# Design review: a nanobody against a Chryseobacterium-group N-acetyltransferase

Target, the N-acetyltransferase or possibly one domain of it: MNGRWTISEEGKNLGKMQYRWLNKSKFDIFSTEVEKEYEGKGYAKNLLNAAVKYARDNRKKISATCSFAKEVFENSAEYNDVYEKN

Starting nanobody: QVQLVESGGGLVQAGGSLTLSCVASGRIFIILGMGWFRQAPGKEREFVAAINLPDDRTNYADSVKGRFTISRDDAKNTVYLQMNSLKPEETAVYYCAASLNVGRLSRAETYDYWGQGTQVTVSS

A model of the two together, with the target as the first chain:
């Protein structure tokens, strides 16, 4: 079972972050995509923040095979409450 | 802020079908849930259908199960309500709603933004 967050502006989809459930308590973020013309504007981080909020609100853990999410999680202790390496 | 605009309402004969659309627009946003509610004259607003956008999980009021289908199109930031086998008692203003938070999508209190509504009239 897969899921995704999408980020939009003025009715246009700018990007998405995709995940899959590993078990009832933990999901893996495996893809982050931002349209090329919108890269470098923080939208991938906005998507990750939505995923983190979802996990915190639902008491879930996150792993990251996606390179962007992995980089962010491993370079900040801020996410240690939800980030759980495999 | 997110703005929601419903469309697709109108007059239809009993047994007929309509598709409602709800387009979300505005500044940078990520919506976690969308729902449809309706309010008939003299009645309280009631839940119709909802979709949890991250995983497409849906929920329906018992009175519409099997006849109504909620779906979405990410590219258009649009959620649809396909209404089949319509009954006269389903005459109401239908409202689209959006939540920025995880919550119980069958509850109106979960939603942060509401559309203006679109009239659906089902003639006998």
């Amino acid at each position: 079972m897969n899921g995704r967050w999408t980020i939009s502006e003025e009715g246009k989809n700018l990007g998405k972050m995709q995940y899959r459930w590993l078990n009832k308590s933990k999901f893996d973020i495996f893809s982050t995509e931002v349209e090329k013309e919108y890269e470098g504007k923080g939208y991938a981080k906005n998507l990750l923040n939505a995923a983190v909020k979802y996990a915190r609100d639902n008491r879930k853990k996150i792993s990251a095979t996606c390179s962007f999410a992995k980089e962010v999680f491993e370079n900040s202790a801020e996410y240690n409450d939800v980030y759980e390496k495999n | 802020q997110v703005q929601l605009v419903e469309s697709g309402g109108g007059l239809v004969q009993a047994g007929g079908s309509l598709t409602l659309s709800c387009v979300a627009s505005g500044r940078i946003f990520i919506i976690l849930g969308m729902g449809w509610f309706r309010q008939a004259p003299g009645k309280e607003r009631e839940f119709v259908a909802a979709i949890n956008l991250p995983d497409d999980r849906t929920n329906y009021a018992d009175s519409v199960k099997g006849r109504f289908t909620i779906s979405r199109d990410d590219a258009k930031n649009t959620v649809y309500l396909q209404m089949n086998s319509l009954k006269p008692e389903e005459t109401a203003v239908y409202y689209c709603a959006a939540s920025l938070n995880v919550g119980r999508l069958s509850r109106a209190e979960t939603y942060d933004y509401w559309g203006q509504g679109t009239q659906v009239t089902v003639s006998s």

The site comprised the target's N-terminal strands and loops from N2 to N13, the strand residue Y19, and a helical face formed by Y43, N46, L47, A50 and Y54. The starting binder's CDR1 made backbone hydrogen bonds with target S8 and E10 and set hydrophobic side chains against strand and helix. CDR2 and the framework engaged target R4, while CDR3 reached target K53 and Y54.

All structures and outcomes here are computed predictions, untested by experiment. Numbering is sequential along each chain, not by an antibody scheme, and residues belong to the binder unless marked as the target's. Each candidate was made from, and compared with, the best design so far, called the parent.

## 1. F29S and D56G

F29 in CDR1 lay against target S8 and shared a backbone hydrogen bond with it, while D56 in CDR2 formed a salt bridge with target R4. The complex bearing both substitutions was predicted to be looser than the parent's, and they were dropped. No reliable binding arrangement emerged. Losing the salt bridge may have hurt, but that cannot be separated from losing the aromatic ring.

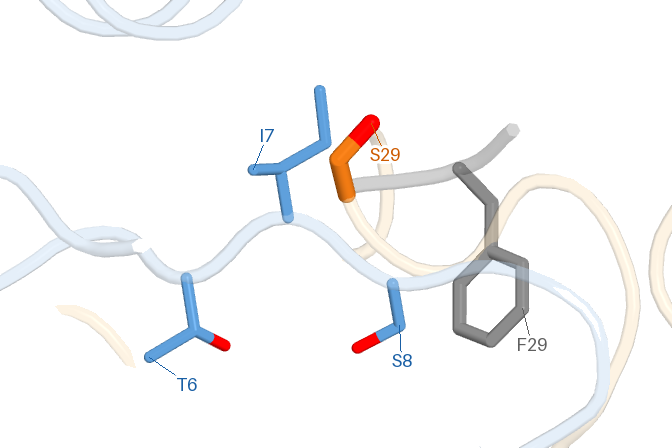
F29S overlaid on the parent's pose near target T6, I7 and S8, with the old side chain gray, the new one orange and target residues blue. In every panel, a dashed line is a polar contact in that particular model; the discussion ignores those that don't recur across predictions.

## 2. I30H and D55Q

I30 in CDR1 nestled against target I7, L47 and A50, whereas D55 in CDR2 only grazed target N2, G3 and Y19. All told, the variant was predicted to bind more weakly, and the parent stayed. Its contacts were uncertain, but a polar histidine plausibly suited that aliphatic patch poorly.

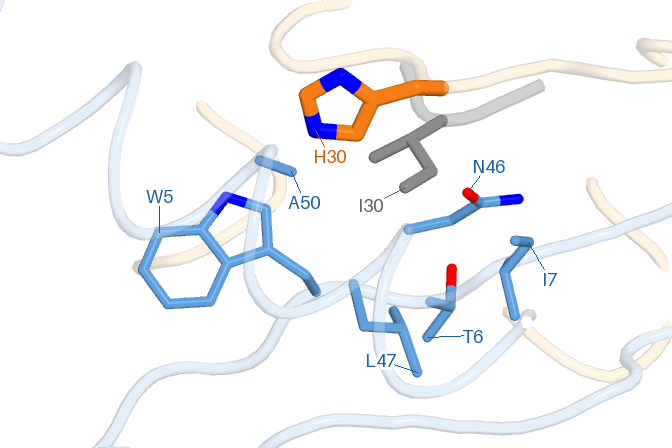
I30H overlaid on the parent's pose, with target I7, L47 and A50.

## 3. F29L and N101E

F29 rested on target S8, and N101 in CDR3 hydrogen-bonded to target K53. The pair appeared beneficial to predicted binding, and this candidate became the parent.

L29 kept the backbone bond to target S8 without the packing, and E101 had no steady partner. Framework residues S25 and R72 gained contact with target E10 and R4, respectively. The binder may have settled differently, since the local contacts alone do not explain the gain.

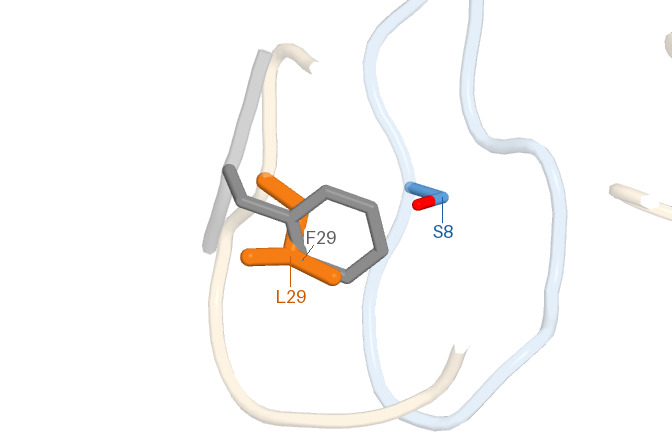
F29L beside target S8.

## 4. I30W and P54F

In the new parent, I30 sat among target W5, I7, N46, L47 and A50. P54 in CDR2 touched target W5 and bonded backbone to backbone with target R4. The modelled complex was far looser, and neither substitution was kept. The binder could not be placed reliably, perhaps because added bulk at either position crowded the target strand.

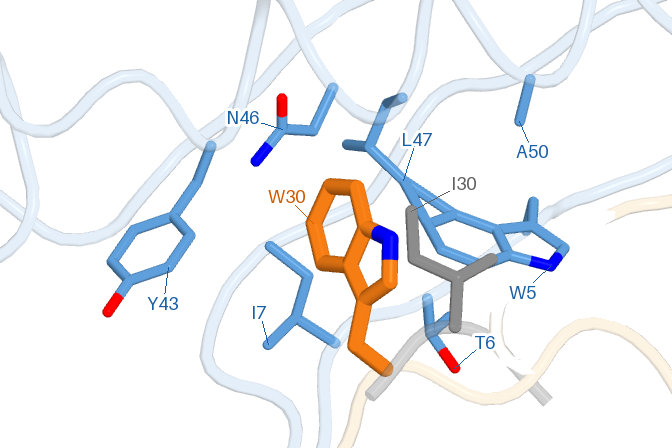
I30W among target W5, I7, Y43, N46, L47 and A50.

## 5. L29I and I30V

L29 held the backbone bond to target S8, and I30 occupied the patch between strand and helix. Overall, this variant was expected to bind more weakly and was set aside. No dependable structure showed why. Valine may have underfilled the patch, or a β-branched residue at 29 may have disturbed the loop.

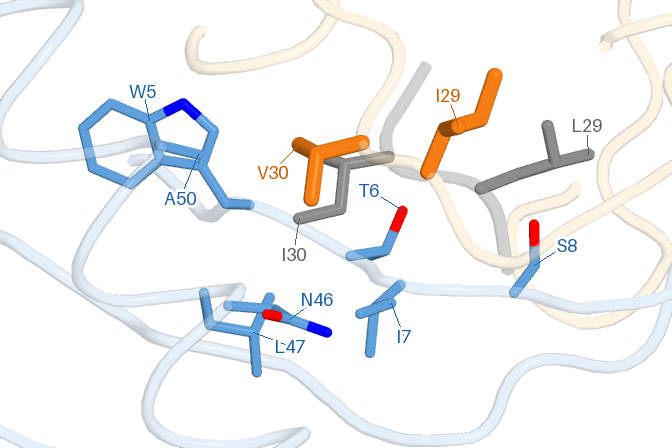
I30V and L29I with target W5, I7, S8, L47 and A50.

## 6. L32H and P54R

L32 in CDR1 only brushed target W5, while P54 lay against that ring and bonded to the backbone of target R4. Together the substitutions appeared highly beneficial to predicted binding, and both were carried forward.

R54 preserved proline's contacts, added packing against target Y19 and Y54, and hydrogen-bonded to target Y19. H32 made no steady contact, and framework D74 lost its packing against target T6. Arginine can lie along aromatic rings while donating hydrogen bonds from its tip, which offers a plausible explanation, although P54R was not tried alone.

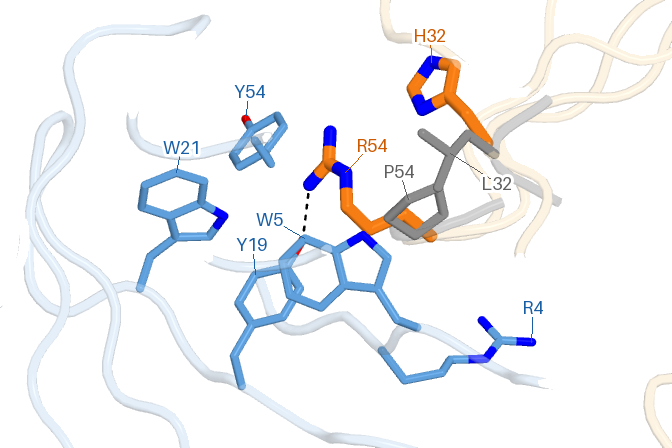
P54R and L32H with target R4, W5, Y19, W21 and Y54.

## 7. V102E

V102 in CDR3 leaned on target Y54. The complex bearing V102E was predicted to be tighter, making this candidate the parent.

E102 still lay against that tyrosine, and E101 was no longer close to the like-charged target D57. Glutamate's methylene groups may have maintained the packing while a shift in the loop eased repulsion.

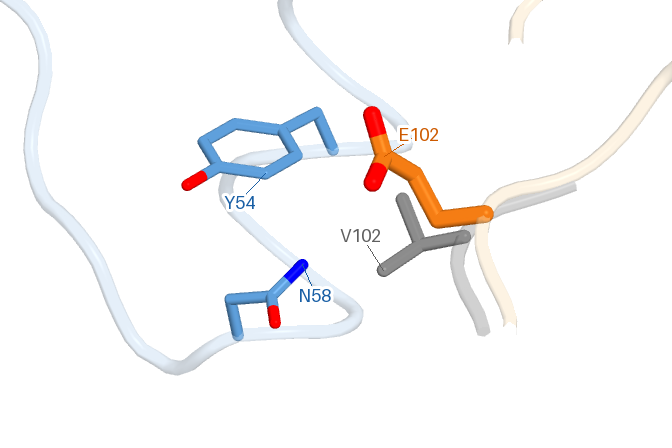
V102E near target Y54 and N58.

## 8. H32L and N52S

H32 lightly touched target W5 and A50, and N52 in CDR2 had no lasting target contact. All told, the variant was predicted to bind about as well as the parent, which was retained. L32 only skimmed target W5 and S52 found no partner, consistent with both positions being peripheral.

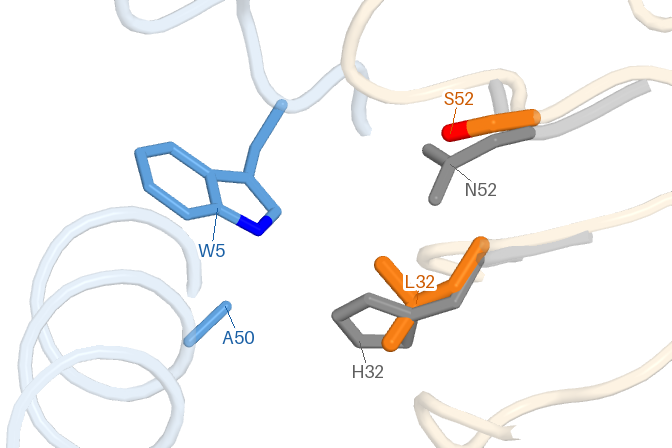
H32L and N52S with target W5 and A50.

## 9. R54P and E102I

R54 spanned target W5, Y19 and Y54, and E102 also touched that last ring. These substitutions appeared severely detrimental to modelled binding and were discarded. The binder's placement was unresolved. Proline could offer neither arginine's reach nor its side-chain hydrogen bond, in keeping with candidate 6, though E102I may have contributed.

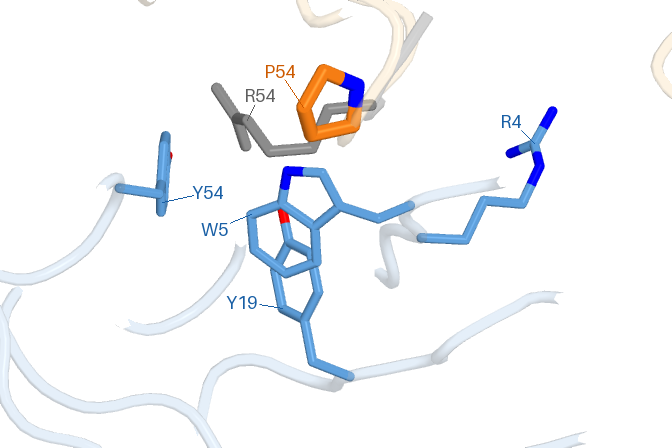
R54P with target R4, W5, Y19 and Y54.

## 10. H32L and R107P

H32 made only glancing contact with target W5 and A50, and R107 in CDR3 had no steady partner. The resulting complex was predicted to be tighter, and both substitutions entered the parent.

L32 grazed target W5, P107 made no stable contact, and framework N77 gained packing against target G11. Because H32L had brought no gain alongside N52S, proline may have helped by restraining CDR3. Neither substitution was isolated, however, and the contacts explain little.

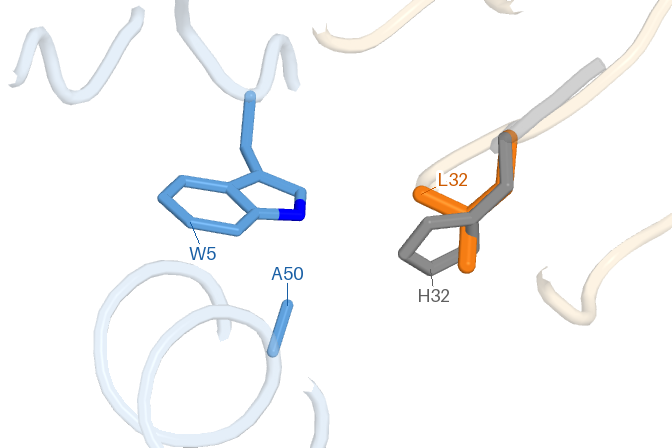
H32L beside target W5 and A50.

## 11. I30R

I30 was surrounded by target W5, I7, N46, L47 and A50. The I30R variant was predicted to bind far more weakly and was rejected. No trustworthy arrangement emerged, but this single substitution tied the loss to position 30. The largely nonpolar patch probably could not accommodate a long, charged side chain.

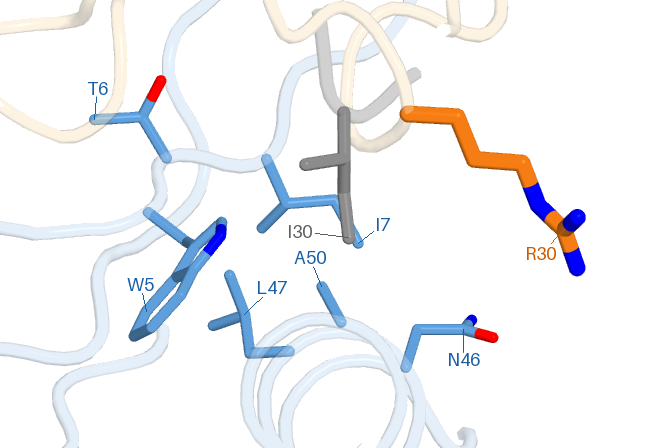
I30R overlaid on the parent's pose, with target W5, I7, N46, L47 and A50.

## 12. I28T and R54N

I28 in CDR1 rested against target I7 and Y43, while R54 lay across target W5, Y19 and Y54. The pair appeared strongly detrimental to predicted binding, so the parent stood.

T28 kept its neighbours and added packing and a hydrogen bond with target E9. N54 retained the bonds to target R4 and Y19 and the contact with target W5, but lost packing against both tyrosines. I30 also lost contact with target W5. Hydrogen bonds apparently could not make up for reduced nonpolar contact.

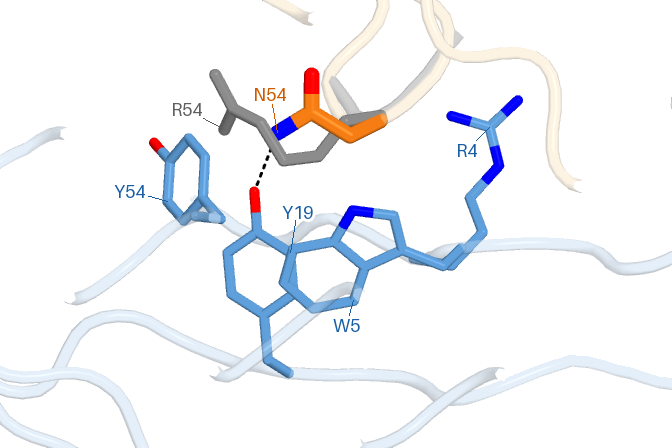
R54N with target R4, W5, Y19 and Y54.

## 13. L29R and E102M

L29 bonded through its backbone to target S8, and E102 lay on target Y54. The computed complex was much looser than the parent's, and the candidate was dropped. Its contacts could not be established. Arginine may have disrupted CDR1's fit along the strand, or methionine may have undone the benefit of E102.

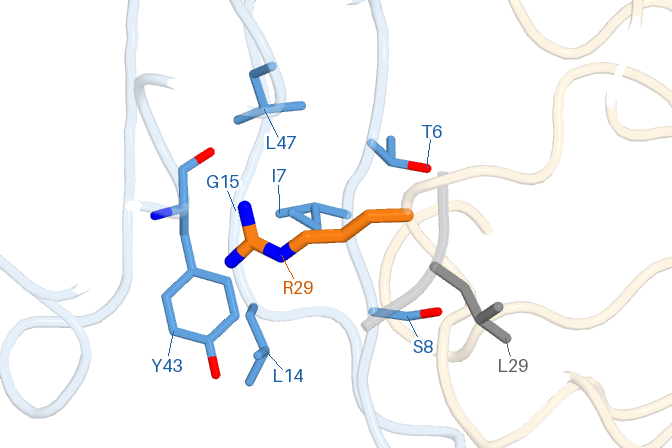
L29R overlaid on the parent's pose near target I7, S8, L14, Y43 and L47.

## 14. R27K and R54W

R27 in CDR1 skimmed target S8, E9 and E10, while R54 contacted the aromatic cluster and hydrogen-bonded to target Y19. Overall, the variant was expected to bind far more weakly and was not kept. With no reliable structure the cause remained open, but R27K was the milder change, and a rigid indole may not have fitted where flexible arginine did.

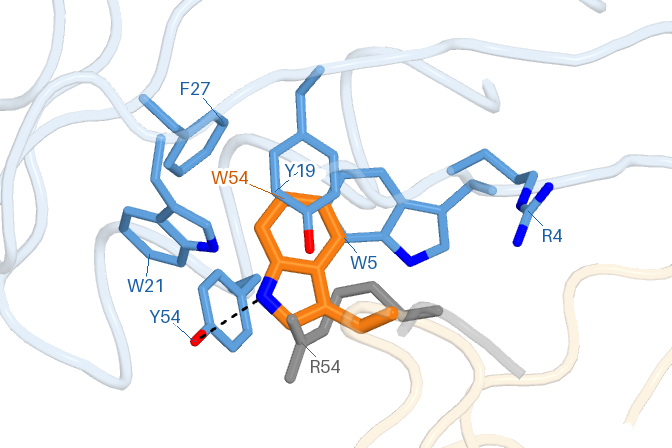
R54W among target W5, Y19, W21, F27 and Y54.

## 15. I28G and R54Y

I28 covered target I7 and Y43, and R54 reached target W5, Y19 and Y54. The substitutions appeared highly detrimental to modelled binding and were abandoned. No clear binding mode emerged. Glycine removed a hydrophobic side chain and may have loosened CDR1, while tyrosine may have fitted the cluster poorly.

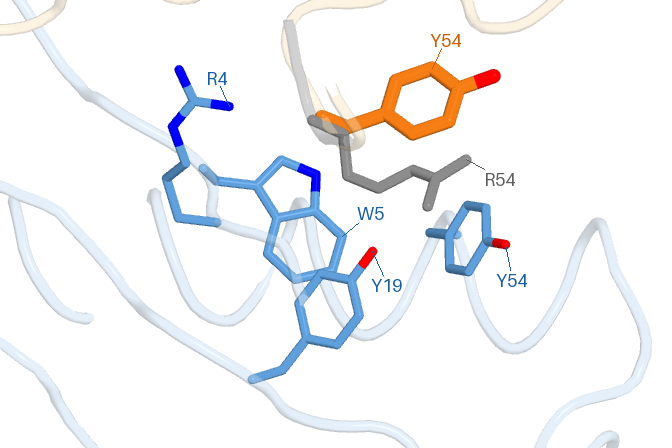
R54Y overlaid on the parent's pose, with target R4, W5, Y19 and Y54.

## 16. L29N and I30K

L29 paired with the backbone of target S8, and I30 filled the patch around target I7 and L47. The complex was predicted to be far looser, leaving the parent unchanged. Its geometry was uncertain, but the result echoed I30R and suggested a cost for burying charge, with L29N's share unknown.

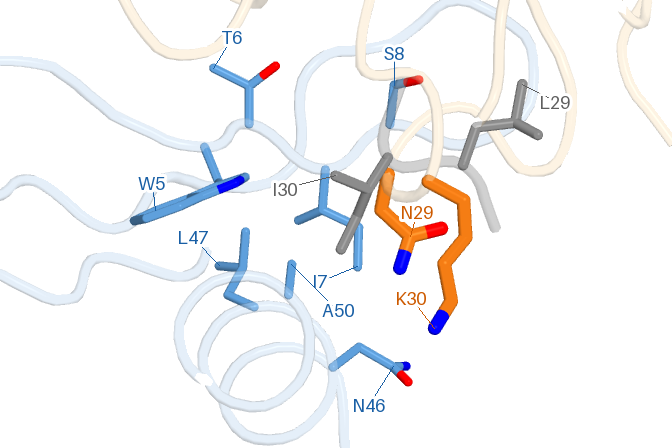
I30K and L29N overlaid on the parent's pose, with target W5, I7, S8, L47 and A50.

## 17. I30F

I30 touched target W5 and I7 on the strand and target N46, L47 and A50 on the helix. All told, the I30F variant was predicted to bind much more weakly and was discarded. F30 kept these contacts except the one with target W5. Hydrophobicity alone therefore seemed insufficient, and the flat ring probably matched the space less well than branched isoleucine.

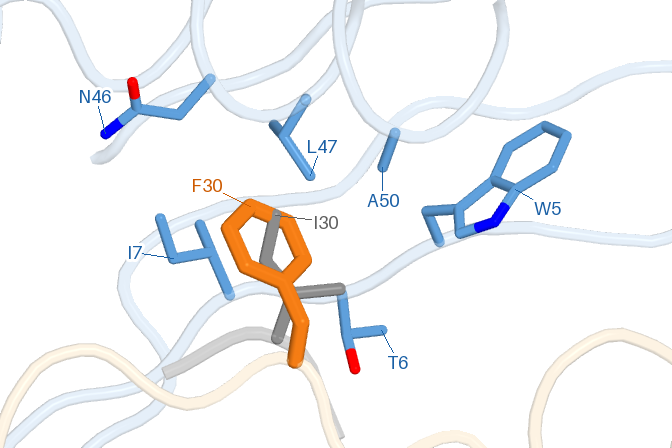
I30F among target W5, I7, N46, L47 and A50.

## 18. I31K and L53P

I31 in CDR1 had no steady target contact, while L53 in CDR2 made a backbone hydrogen bond to target R4. The pair appeared severely detrimental to predicted binding and was rejected. The new contacts were unresolved. Proline may have distorted the backbone next to R54, or lysine may have upset CDR1's internal packing.

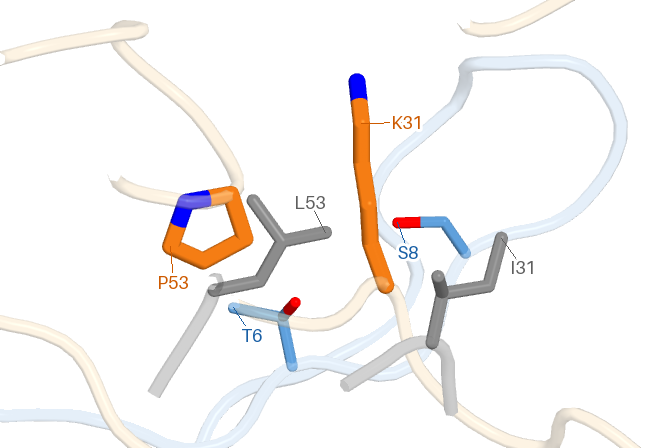
L53P and I31K with target T6 and S8.

## 19. R54I and R104P

R54 combined aromatic packing with hydrogen bonds to target R4 and Y19, whereas R104 in CDR3 had no lasting partner. The modelled complex was looser, and the parent was retained.

I54 kept the backbone bond and the contacts with target W5, Y19 and Y54, but lost the hydrogen bond to target Y19. P104 made no steady contact. E101 gained a salt bridge with target K53, and E102 a hydrogen bond to target N58. The lost bond may have outweighed these gains, though R104P could also have carried a cost.

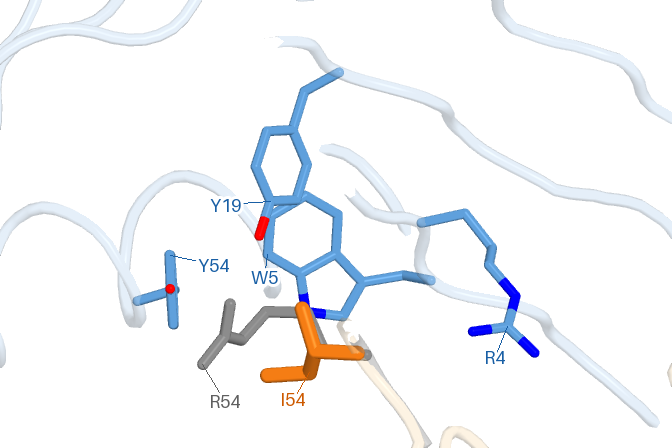
R54I with target R4, W5, Y19 and Y54.

## The final design and what the target wants

The best design was candidate 10, which differed from the start by F29L, P54R, N101E, V102E and R107P. It was predicted to bind far better than the starting nanobody, with a confidently modelled interface.

Final sequence: QVQLVESGGGLVQAGGSLTLSCVASGRILIILGMGWFRQAPGKEREFVAAINLRDDRTNYADSVKGRFTISRDDAKNTVYLQMNSLKPEETAVYYCAASLEEGRLSPAETYDYWGQGTQVTVSS

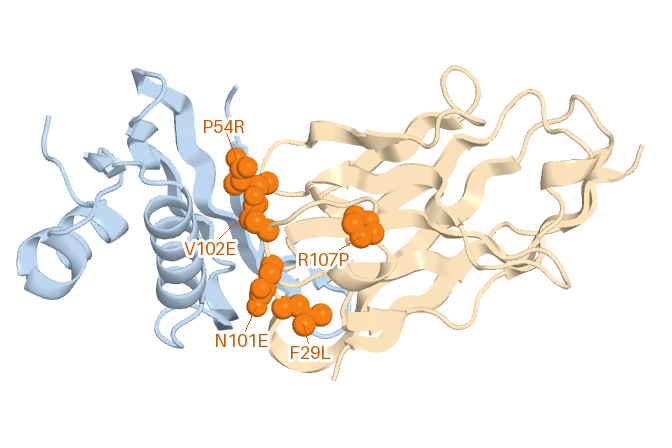
The whole final complex, with the target pale blue, the binder pale orange and side chains that differ from the start as orange spheres.

The predictions favor a CDR1 that pairs with the backbone of target E10 and S8 through G26 and L29, with I28 covering target I7 and Y43. They favor isoleucine at 30, between the target's strand and helix. Arginine and phenylalanine each caused a large predicted loss there, and every paired substitution involving that position also fared worse.

At 54 they favor arginine, which combined a backbone bond to target R4, packing across target W5, Y19 and Y54, and a hydrogen bond to target Y19. Shorter or aromatic residues did less well, although always alongside another substitution. At 102, glutamate was preferred to valine against target Y54. L29, E101 and P107 arrived in pairs, so their individual value is unknown.

L53, D56 and D74 around target R4, and N77 at target G11, supplied further polar contacts that seem worth preserving. Above all, the predictions argue against charge or aromatic bulk at 30, and against giving up packing at 28 and 54 for small polar side chains.